# Fitting a minibinder to a CGNR zinc finger protein

How does a small helical protein grip a surface where charged side chains, exposed loop backbone and small nonpolar patches lie side by side? Covering nonpolar atoms is generally favorable, but a polar group that loses its water needs a new partner. That is the problem posed by this target, a zinc finger CGNR domain-containing protein from Enterobacterales.

Target sequence: MSLHSTPTGPLFLADHPALDFINSVAQAGGEPHDAWQSDEDVLRWLVQAGLAAGHAAAAAPGGLLHQARQLRDTLRVLVAQKKAGRTPDVTPLNRALAAAGGCNQLITGEDGALHITRVYPEQTPAALLGPVAERAASLLAEGDFARVRECEHPECTLWFYDQTKAHRRRWCSMALCGNRAKVARFRQQQK

Starting 65-residue minibinder: NEVDALIRELSRRYGLDPDDLRVVYRFLYRQSGGNERRALKNLRFLASVFSSREAWLAFVRMAAQ

The two are predicted to dock like this:
């Protein structure tokens, strides 16, 4: 993959669905690329992200692209606010959560353990975005923001959640940014 | 001066105060660790991504804290 161009498909590199959602528009050395061009692109993205499994055959409702882009902008601001040590203005996210509706459901996992999950049974744009809004709220409330990081490559805009034990992840991926930085360091050391 | 040109365009496009957009640039500059190229790239990225005055005002308020 060329580090002089942004990948053309959706990116699932962040290890967190709310950050993957933010990264659906990204720049990694070239021009910015938005993975979404239609309502159907957003629904497909939600299914690929594991956030809309029960909706794989449904037609995308009108307005989904517009609302998804608004939520993406909102989440970008909130993550930036929290990362900067600022007080996030949570009102727009709370509006998205309220519009999504939803209810708690008690489910039995594969191991027999009980889990509470929130389900969004309606097919409106707001309901379809409910799982993303919920994951974002959980990230903001419960996430370790020392682990919420931007890629260190200067030409990259991607965010990720660093799941490593040593908190040493510097790059969105080795394929996009890590190998370029690694090659540059090796050449410097050869001198 | 590329920063100034972009700020003028965003101010005109969205009816934003140029001084507020300079606050945004200074925030991006600090977040980049003082890297002007990265700060300008990030401002350009936001300009290509944010599609409403409302998104910009929210970011301005955050940057001004």
């Amino acid at each position: 993959m060329s580090l002089h161009s942004t990948p053309t498909g959706p990116l699932f590199l962040a290890d967190h669905p709310a950050l993957d959602f933010i990264n659906s528009v990204a720049q990694a050395g070239g021009e910015p690329h938005d993975a979404w061009q239609s309502d159907e692109d957003v629904l497909r993205w939600l299914v690929q992200a594991g956030l809309a499994a029960g909706h794989a055959a449904a037609a995308a409702p009108g307005g989904l692209l517009h609302q998804a882009r608004q939520l993406r902008d909102t989440l970008r601001v909130l993550v930036a606010q929290k990362k900067a040590g600022r007080t996030p203005d949570v009102t727009p996210l709370n509006r998205a959560l309220a519009a999504a509706g939803g209810c708690n459901q008690l489910i039995t996992g594969e191991d027999g353990a009980l889990h509470i999950t929130r389900v969004y049974p309606e097919q409106t744009p707001a309901a379809l975005l409910g799982p993303v809004a919920e994951r974002a709220a959980s990230l903001l409330a419960e996430g370790d923001f020392a682990r919420v990081r931007e890629c260190e490559h200067p030409e990259c805009t991607l965010w990720f959640y660093d799941q490593t034990k040593a908190h040493r992840r510097r790059w969105c991926s080795m394929a996009l940014c890590g190998n370029r930085a690694k090659v540059a360091r090796f050449r410097q050391q050869q001198k | 001066n590329e920063v100034d040109a972009l700020i003028r365009e965003l101010s005109r496009r969205y009816g934003l105060d140029p001084d507020d957009l300079r606050v945004v640039y200074r925030f991006l500059y600090r977040q980049s660790g003082g890297n002007e190229r990265r700060a300008l790239k990030n401002l350009r990225f936001l300009a290509s991504v944010f599609s409403s005055r409302e998104a910009w005002l929210a970011f301005v308020r955050m940057a001004a804290q």

All structures, and all judgments of whether an edit helps or hurts binding, are computed rather than measured. Each round edits the parent, meaning the best binder so far.

## Round 1: L46A/M62L

The predicted affinity of the L46A/M62L variant comes out behind the parent's. In the parent, Leu46 on helix 3 grazes target Arg76, while Met62 on helix 4 rests against target Gln81 and makes a backbone hydrogen bond to target Arg86. Shorter side chains may lose reach, but the variant cannot be placed reliably, so its contacts are unknown. Neither edit is kept.

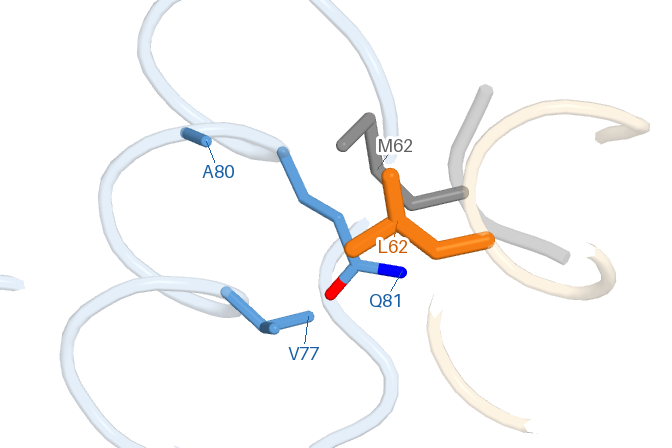
M62L near target Val77, Ala80 and Gln81, with the old side chain gray, the new one orange and target residues blue. Each close-up shows one of several predicted models, with close polar atoms joined by dashes; the description keeps to bonds found in a majority of the models.

## Round 2: V49R/F59V

Once V49R/F59V is made, the modelled interaction is severely undermined. Binder Val49 and Phe59 originally cover target Val25 and Val77, respectively. No trustworthy complex emerges, but adding charge to one nonpolar contact while shrinking the other plausibly spoils the fit. The parent stays.

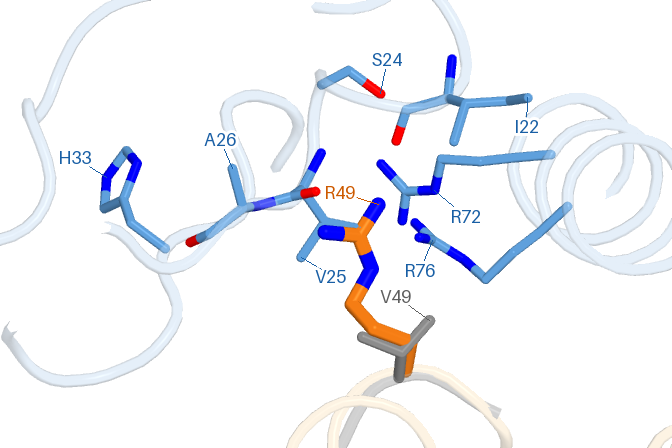
V49R, overlaid on the parent's pose, with target Ile22, Ser24, Val25, Ala26, His33, Arg72 and Arg76.

## Round 3: F45H/Q65D

Judged against the parent, the F45H/Q65D variant's predicted hold is far looser. Binder Phe45, on helix 3, nestles among target Val25, Ala26, Gln27, Pro32, Arg76 and Thr157, and the binder's terminal Gln65 hydrogen-bonds with target Arg86 and Thr87. Histidine's smaller, more polar ring may suit that pocket poorly, although the new geometry is uncertain and Q65D could share the blame. Both are dropped.

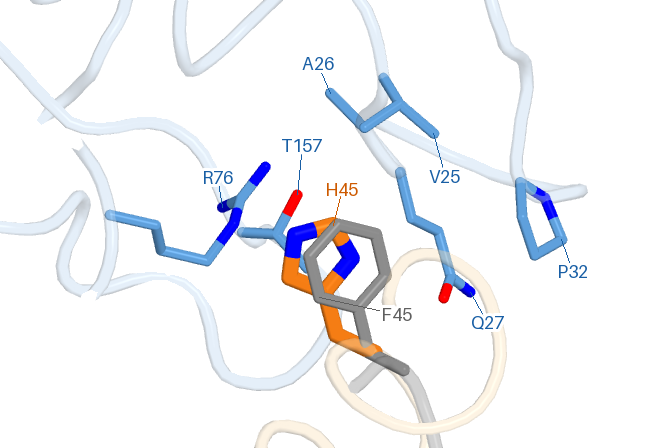
F45H among target Val25, Ala26, Gln27, Pro32, Arg76 and Thr157.

## Round 4: F45V/R61Y

F45V/R61Y is predicted to leave the binder much less able to bind. Binder Arg61, on helix 4, has no lasting target contact, so suspicion falls on position 45, where valine probably cannot fill the space of a phenyl ring. There is no dependable model to confirm this, and the parent stands.

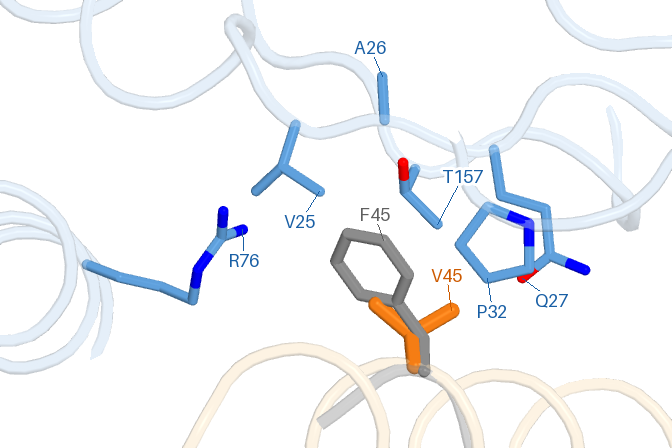
F45V, overlaid on the parent's pose, with target Val25, Ala26, Gln27, Pro32, Arg76 and Thr157.

## Round 5: R38N/F45Q

R38N/F45Q is expected to lower affinity sharply. Binder Arg38, on helix 3, hydrogen-bonds to the backbone of target Cys151, His153, Pro154 and Cys156. Asparagine lacks arginine's reach and array of donors, and glutamine replaces the pocket-filling ring with a polar amide. Either loss could explain why the variant finds no convincing placement. It is discarded.

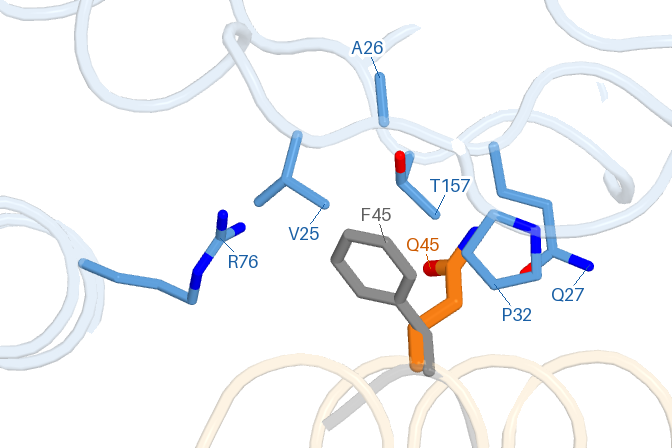
F45Q, overlaid on the parent's pose, with target Val25, Ala26, Gln27, Pro32, Arg76 and Thr157.

## Round 6: R30I/A55L

The predicted effect of R30I/A55L is that binding gets neither stronger nor weaker. On binder helix 2, Ile30 removes a positive charge near target Arg86 but makes no stable contact. On helix 4, Leu55 leans on target Asp73 as alanine does. Binder Phe50 and Ala58 lose touch with target Arg76 and Val77, respectively, perhaps offsetting any relief from repulsion. The parent is retained.

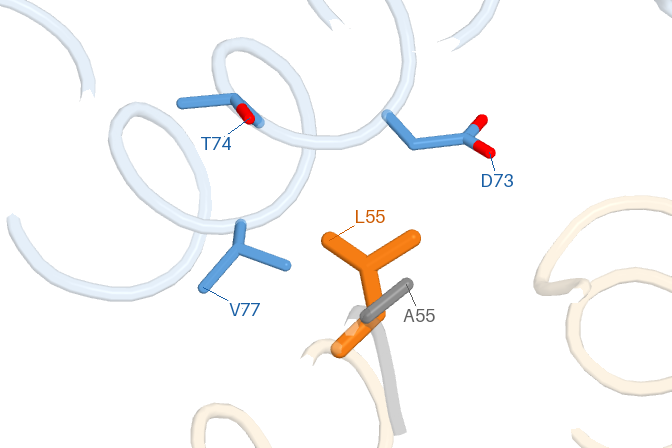
A55L beside target Asp73, Thr74 and Val77.

## Round 7: A55N/M62D

The computed affinity of A55N/M62D falls far behind the parent's. Binder Ala55 and Met62 originally lie against target Asp73 and Gln81. Trading methionine for a short, charged aspartate may sacrifice packing and add a desolvation cost, but the complex is unresolved and the asparagine may also hurt. Neither edit survives.

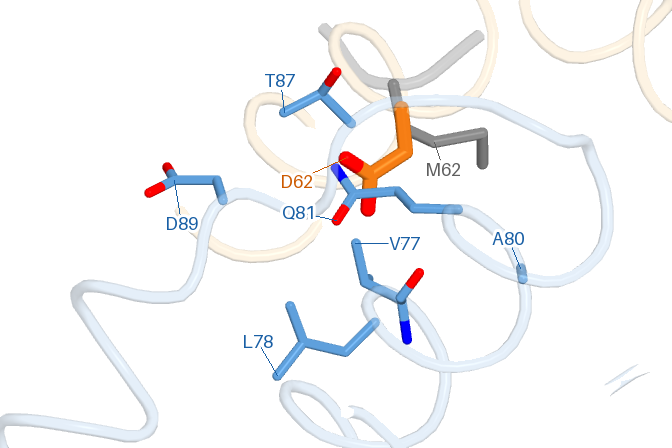
M62D, overlaid on the parent's pose, with target Val77, Leu78, Ala80, Gln81, Thr87 and Asp89.

## Round 8: N1S/V49I

With N1S/V49I made, the modelled interaction is roughly preserved. The binder's first residue makes no steady contact in either form. Binder Ile49 keeps valine's branched shape and its contact with target Val25, and also reaches target Arg76. The extra contact brings no evident benefit, so the parent stays.

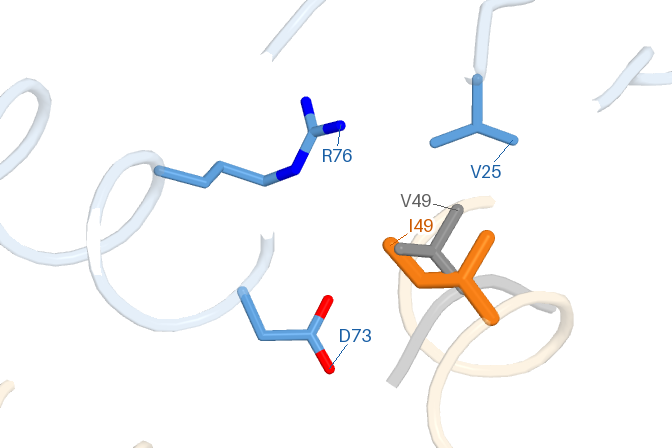
V49I with target Val25, Asp73 and Arg76.

## Round 9: Y25F/L46Y

Compared with the parent, Y25F/L46Y has a firmer predicted hold. Where binder Leu46 only brushes target Arg76, Tyr46 lies against it, a pairing that suits an aromatic ring and arginine's flat, charged head. Binder position 25, on helix 2, has no persistent contact before or after, making Tyr46 the likelier contributor, though it is not tested alone. Binder Ala58 loses its contact with target Val77. Both edits enter the new parent.

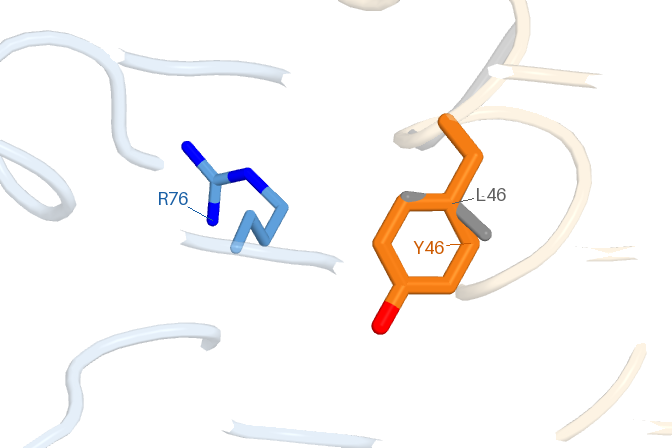
L46Y beside target Arg76.

## Round 10: F27M/V49L

F27M/V49L is expected to leave the binder less able to bind. In the parent, Phe27 on helix 2 covers target Ala84, and Val49 meets target Val25. Both replacements remain nonpolar, which suggests that shape matters, but the variant's placement is too uncertain to say where. Neither is adopted.

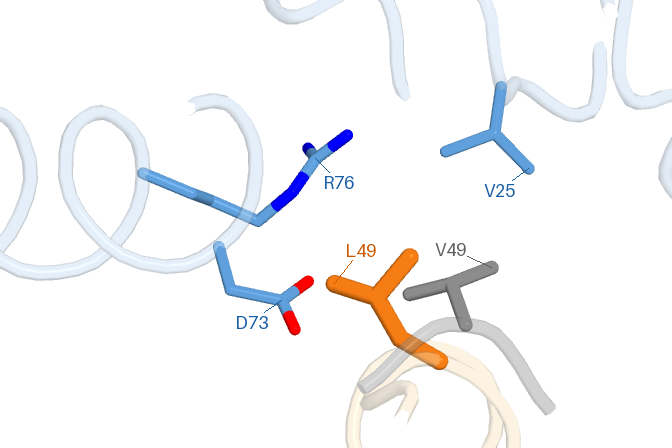
V49L with target Val25, Asp73 and Arg76.

## Round 11: F50N/S51V

F50N/S51V is predicted to reduce affinity greatly. In the loop after binder helix 3, Phe50 lies across target Asp73 and Arg76, while Ser51 skims that same aspartate. Losing the broad ring, or putting valine beside a carboxylate, could be costly, though no reliable structure distinguishes the two. The parent stands.

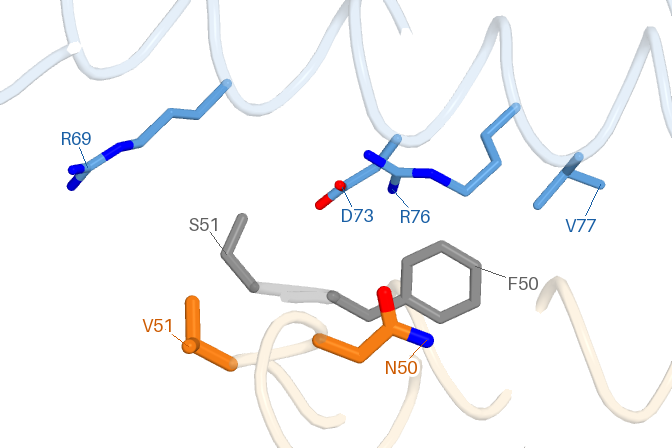
F50N/S51V with target Arg69, Asp73, Arg76 and Val77.

## Round 12: V49W/M62H

The expected effect of V49W/M62H is weaker binding. Tryptophan may be too bulky for valine's place against target Val25, and histidine may fit target Gln81 less readily than flexible methionine. The new contacts cannot be established, and both edits are set aside.

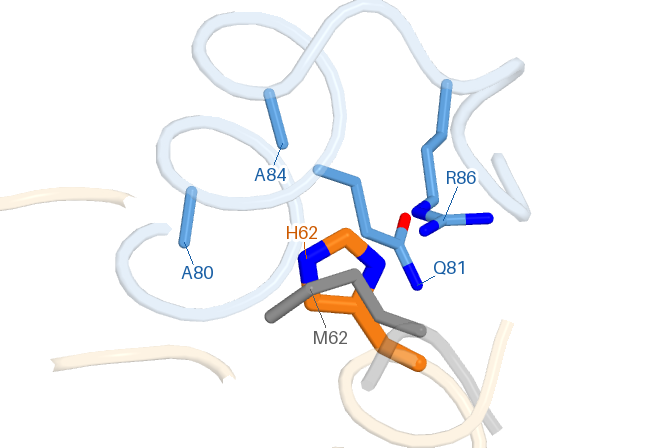
M62H near target Ala80, Gln81, Ala84 and Arg86.

## Round 13: R13K/A55S

The predicted affinity of R13K/A55S comes out far ahead of the parent's. Binder Ser55 keeps alanine's packing against target Asp73 and adds a hydrogen bond, its small hydroxyl being a natural partner for a carboxylate. Binder Gln31 also gains contact with target Ala84. Position 13, on binder helix 1, has no steady contact either way, so serine is the more plausible cause, though the edits are not separated. Both are carried forward.

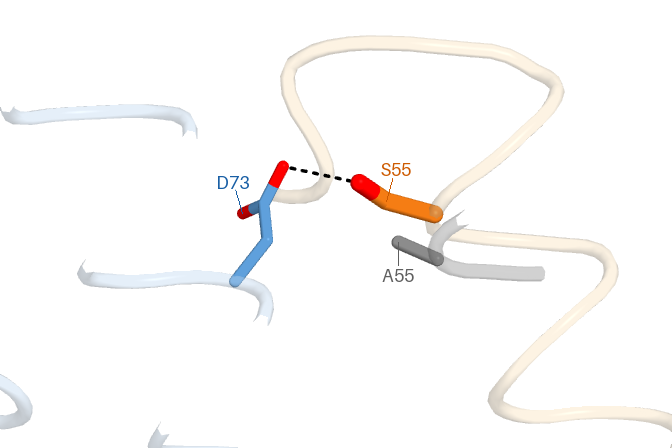
A55S beside target Asp73.

## Round 14: V49S/F50Y

Once V49S/F50Y is made, the computed interaction weakens. Binder Ser49 gains hydrogen bonds to target Arg76 but gives up valine's packing against target Val25. Binder Tyr50 only grazes target Asp73 and Arg76, where phenylalanine sits closely. The new bonds apparently fail to repay the lost packing, and the parent stays.

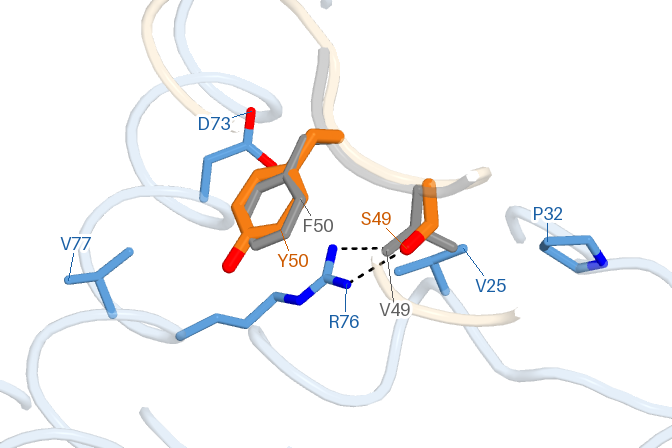
V49S/F50Y with target Val25, Pro32, Asp73, Arg76 and Val77.

## Round 15: R37E/V49I

Against the parent, the R37E/V49I variant's modelled hold is far looser. On binder helix 3, Arg37 rests on target Pro154, whereas Glu37 finds no stable partner. Binder Ile49 again touches target Val25 and Arg76, but binder Gln31, Phe50 and Ser51 lose contacts with target Ala84, Arg76 and Asp73, respectively. Because V49I is tolerated in round 8, albeit in an earlier parent, the charge reversal is the stronger suspect, perhaps through repulsion from target Glu152 and Glu155. Neither edit is kept.

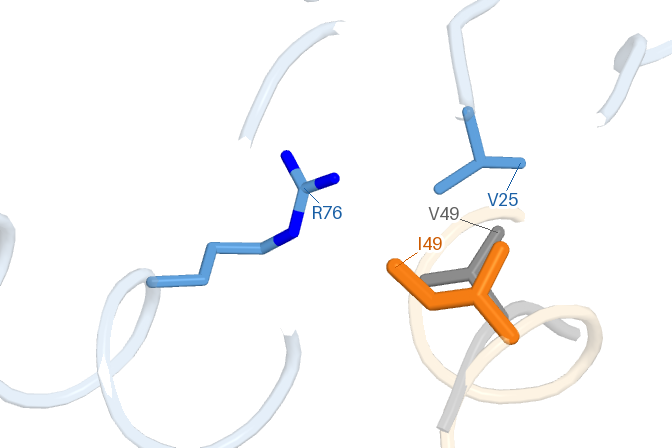
V49I with target Val25 and Arg76.

## What this target wants from a binder

The best design comes from round 13. It carries R13K/Y25F/L46Y/A55S and is predicted to bind far better than the start.

Final sequence: NEVDALIRELSRKYGLDPDDLRVVFRFLYRQSGGNERRALKNLRFYASVFSSRESWLAFVRMAAQ

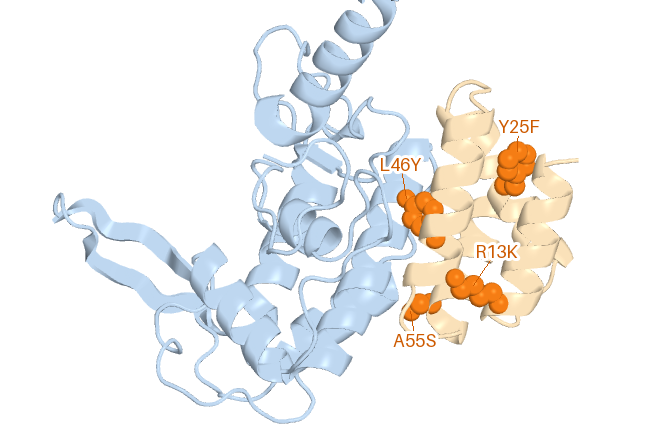
The final complex, with the target pale blue, the binder pale orange and side chains that differ from the start as orange spheres.

The predictions favor a nonpolar center on the binder: Phe45 in its pocket, a compact valine or possibly isoleucine at 49, and the rings of Tyr46 and Phe50 against target Arg76. Binder Phe27, Phe59 and Met62 extend the packing along the target helix.

Around that center they favor matched polar groups: binder Ser55 and Ser51 hydrogen-bonding to target Asp73, and binder Arg37, Arg38 and Lys41 along the target's acidic loop, although the lysine is never varied.

Because every edit comes paired with another, these preferences remain inferences. On that footing, the predictions argue against smaller or more polar residues at binder positions 45 and 50, bulky or polar ones at 49, shrinking Phe59, replacing Met62 with leucine, histidine or aspartate, and presenting negative charge to the acidic loop.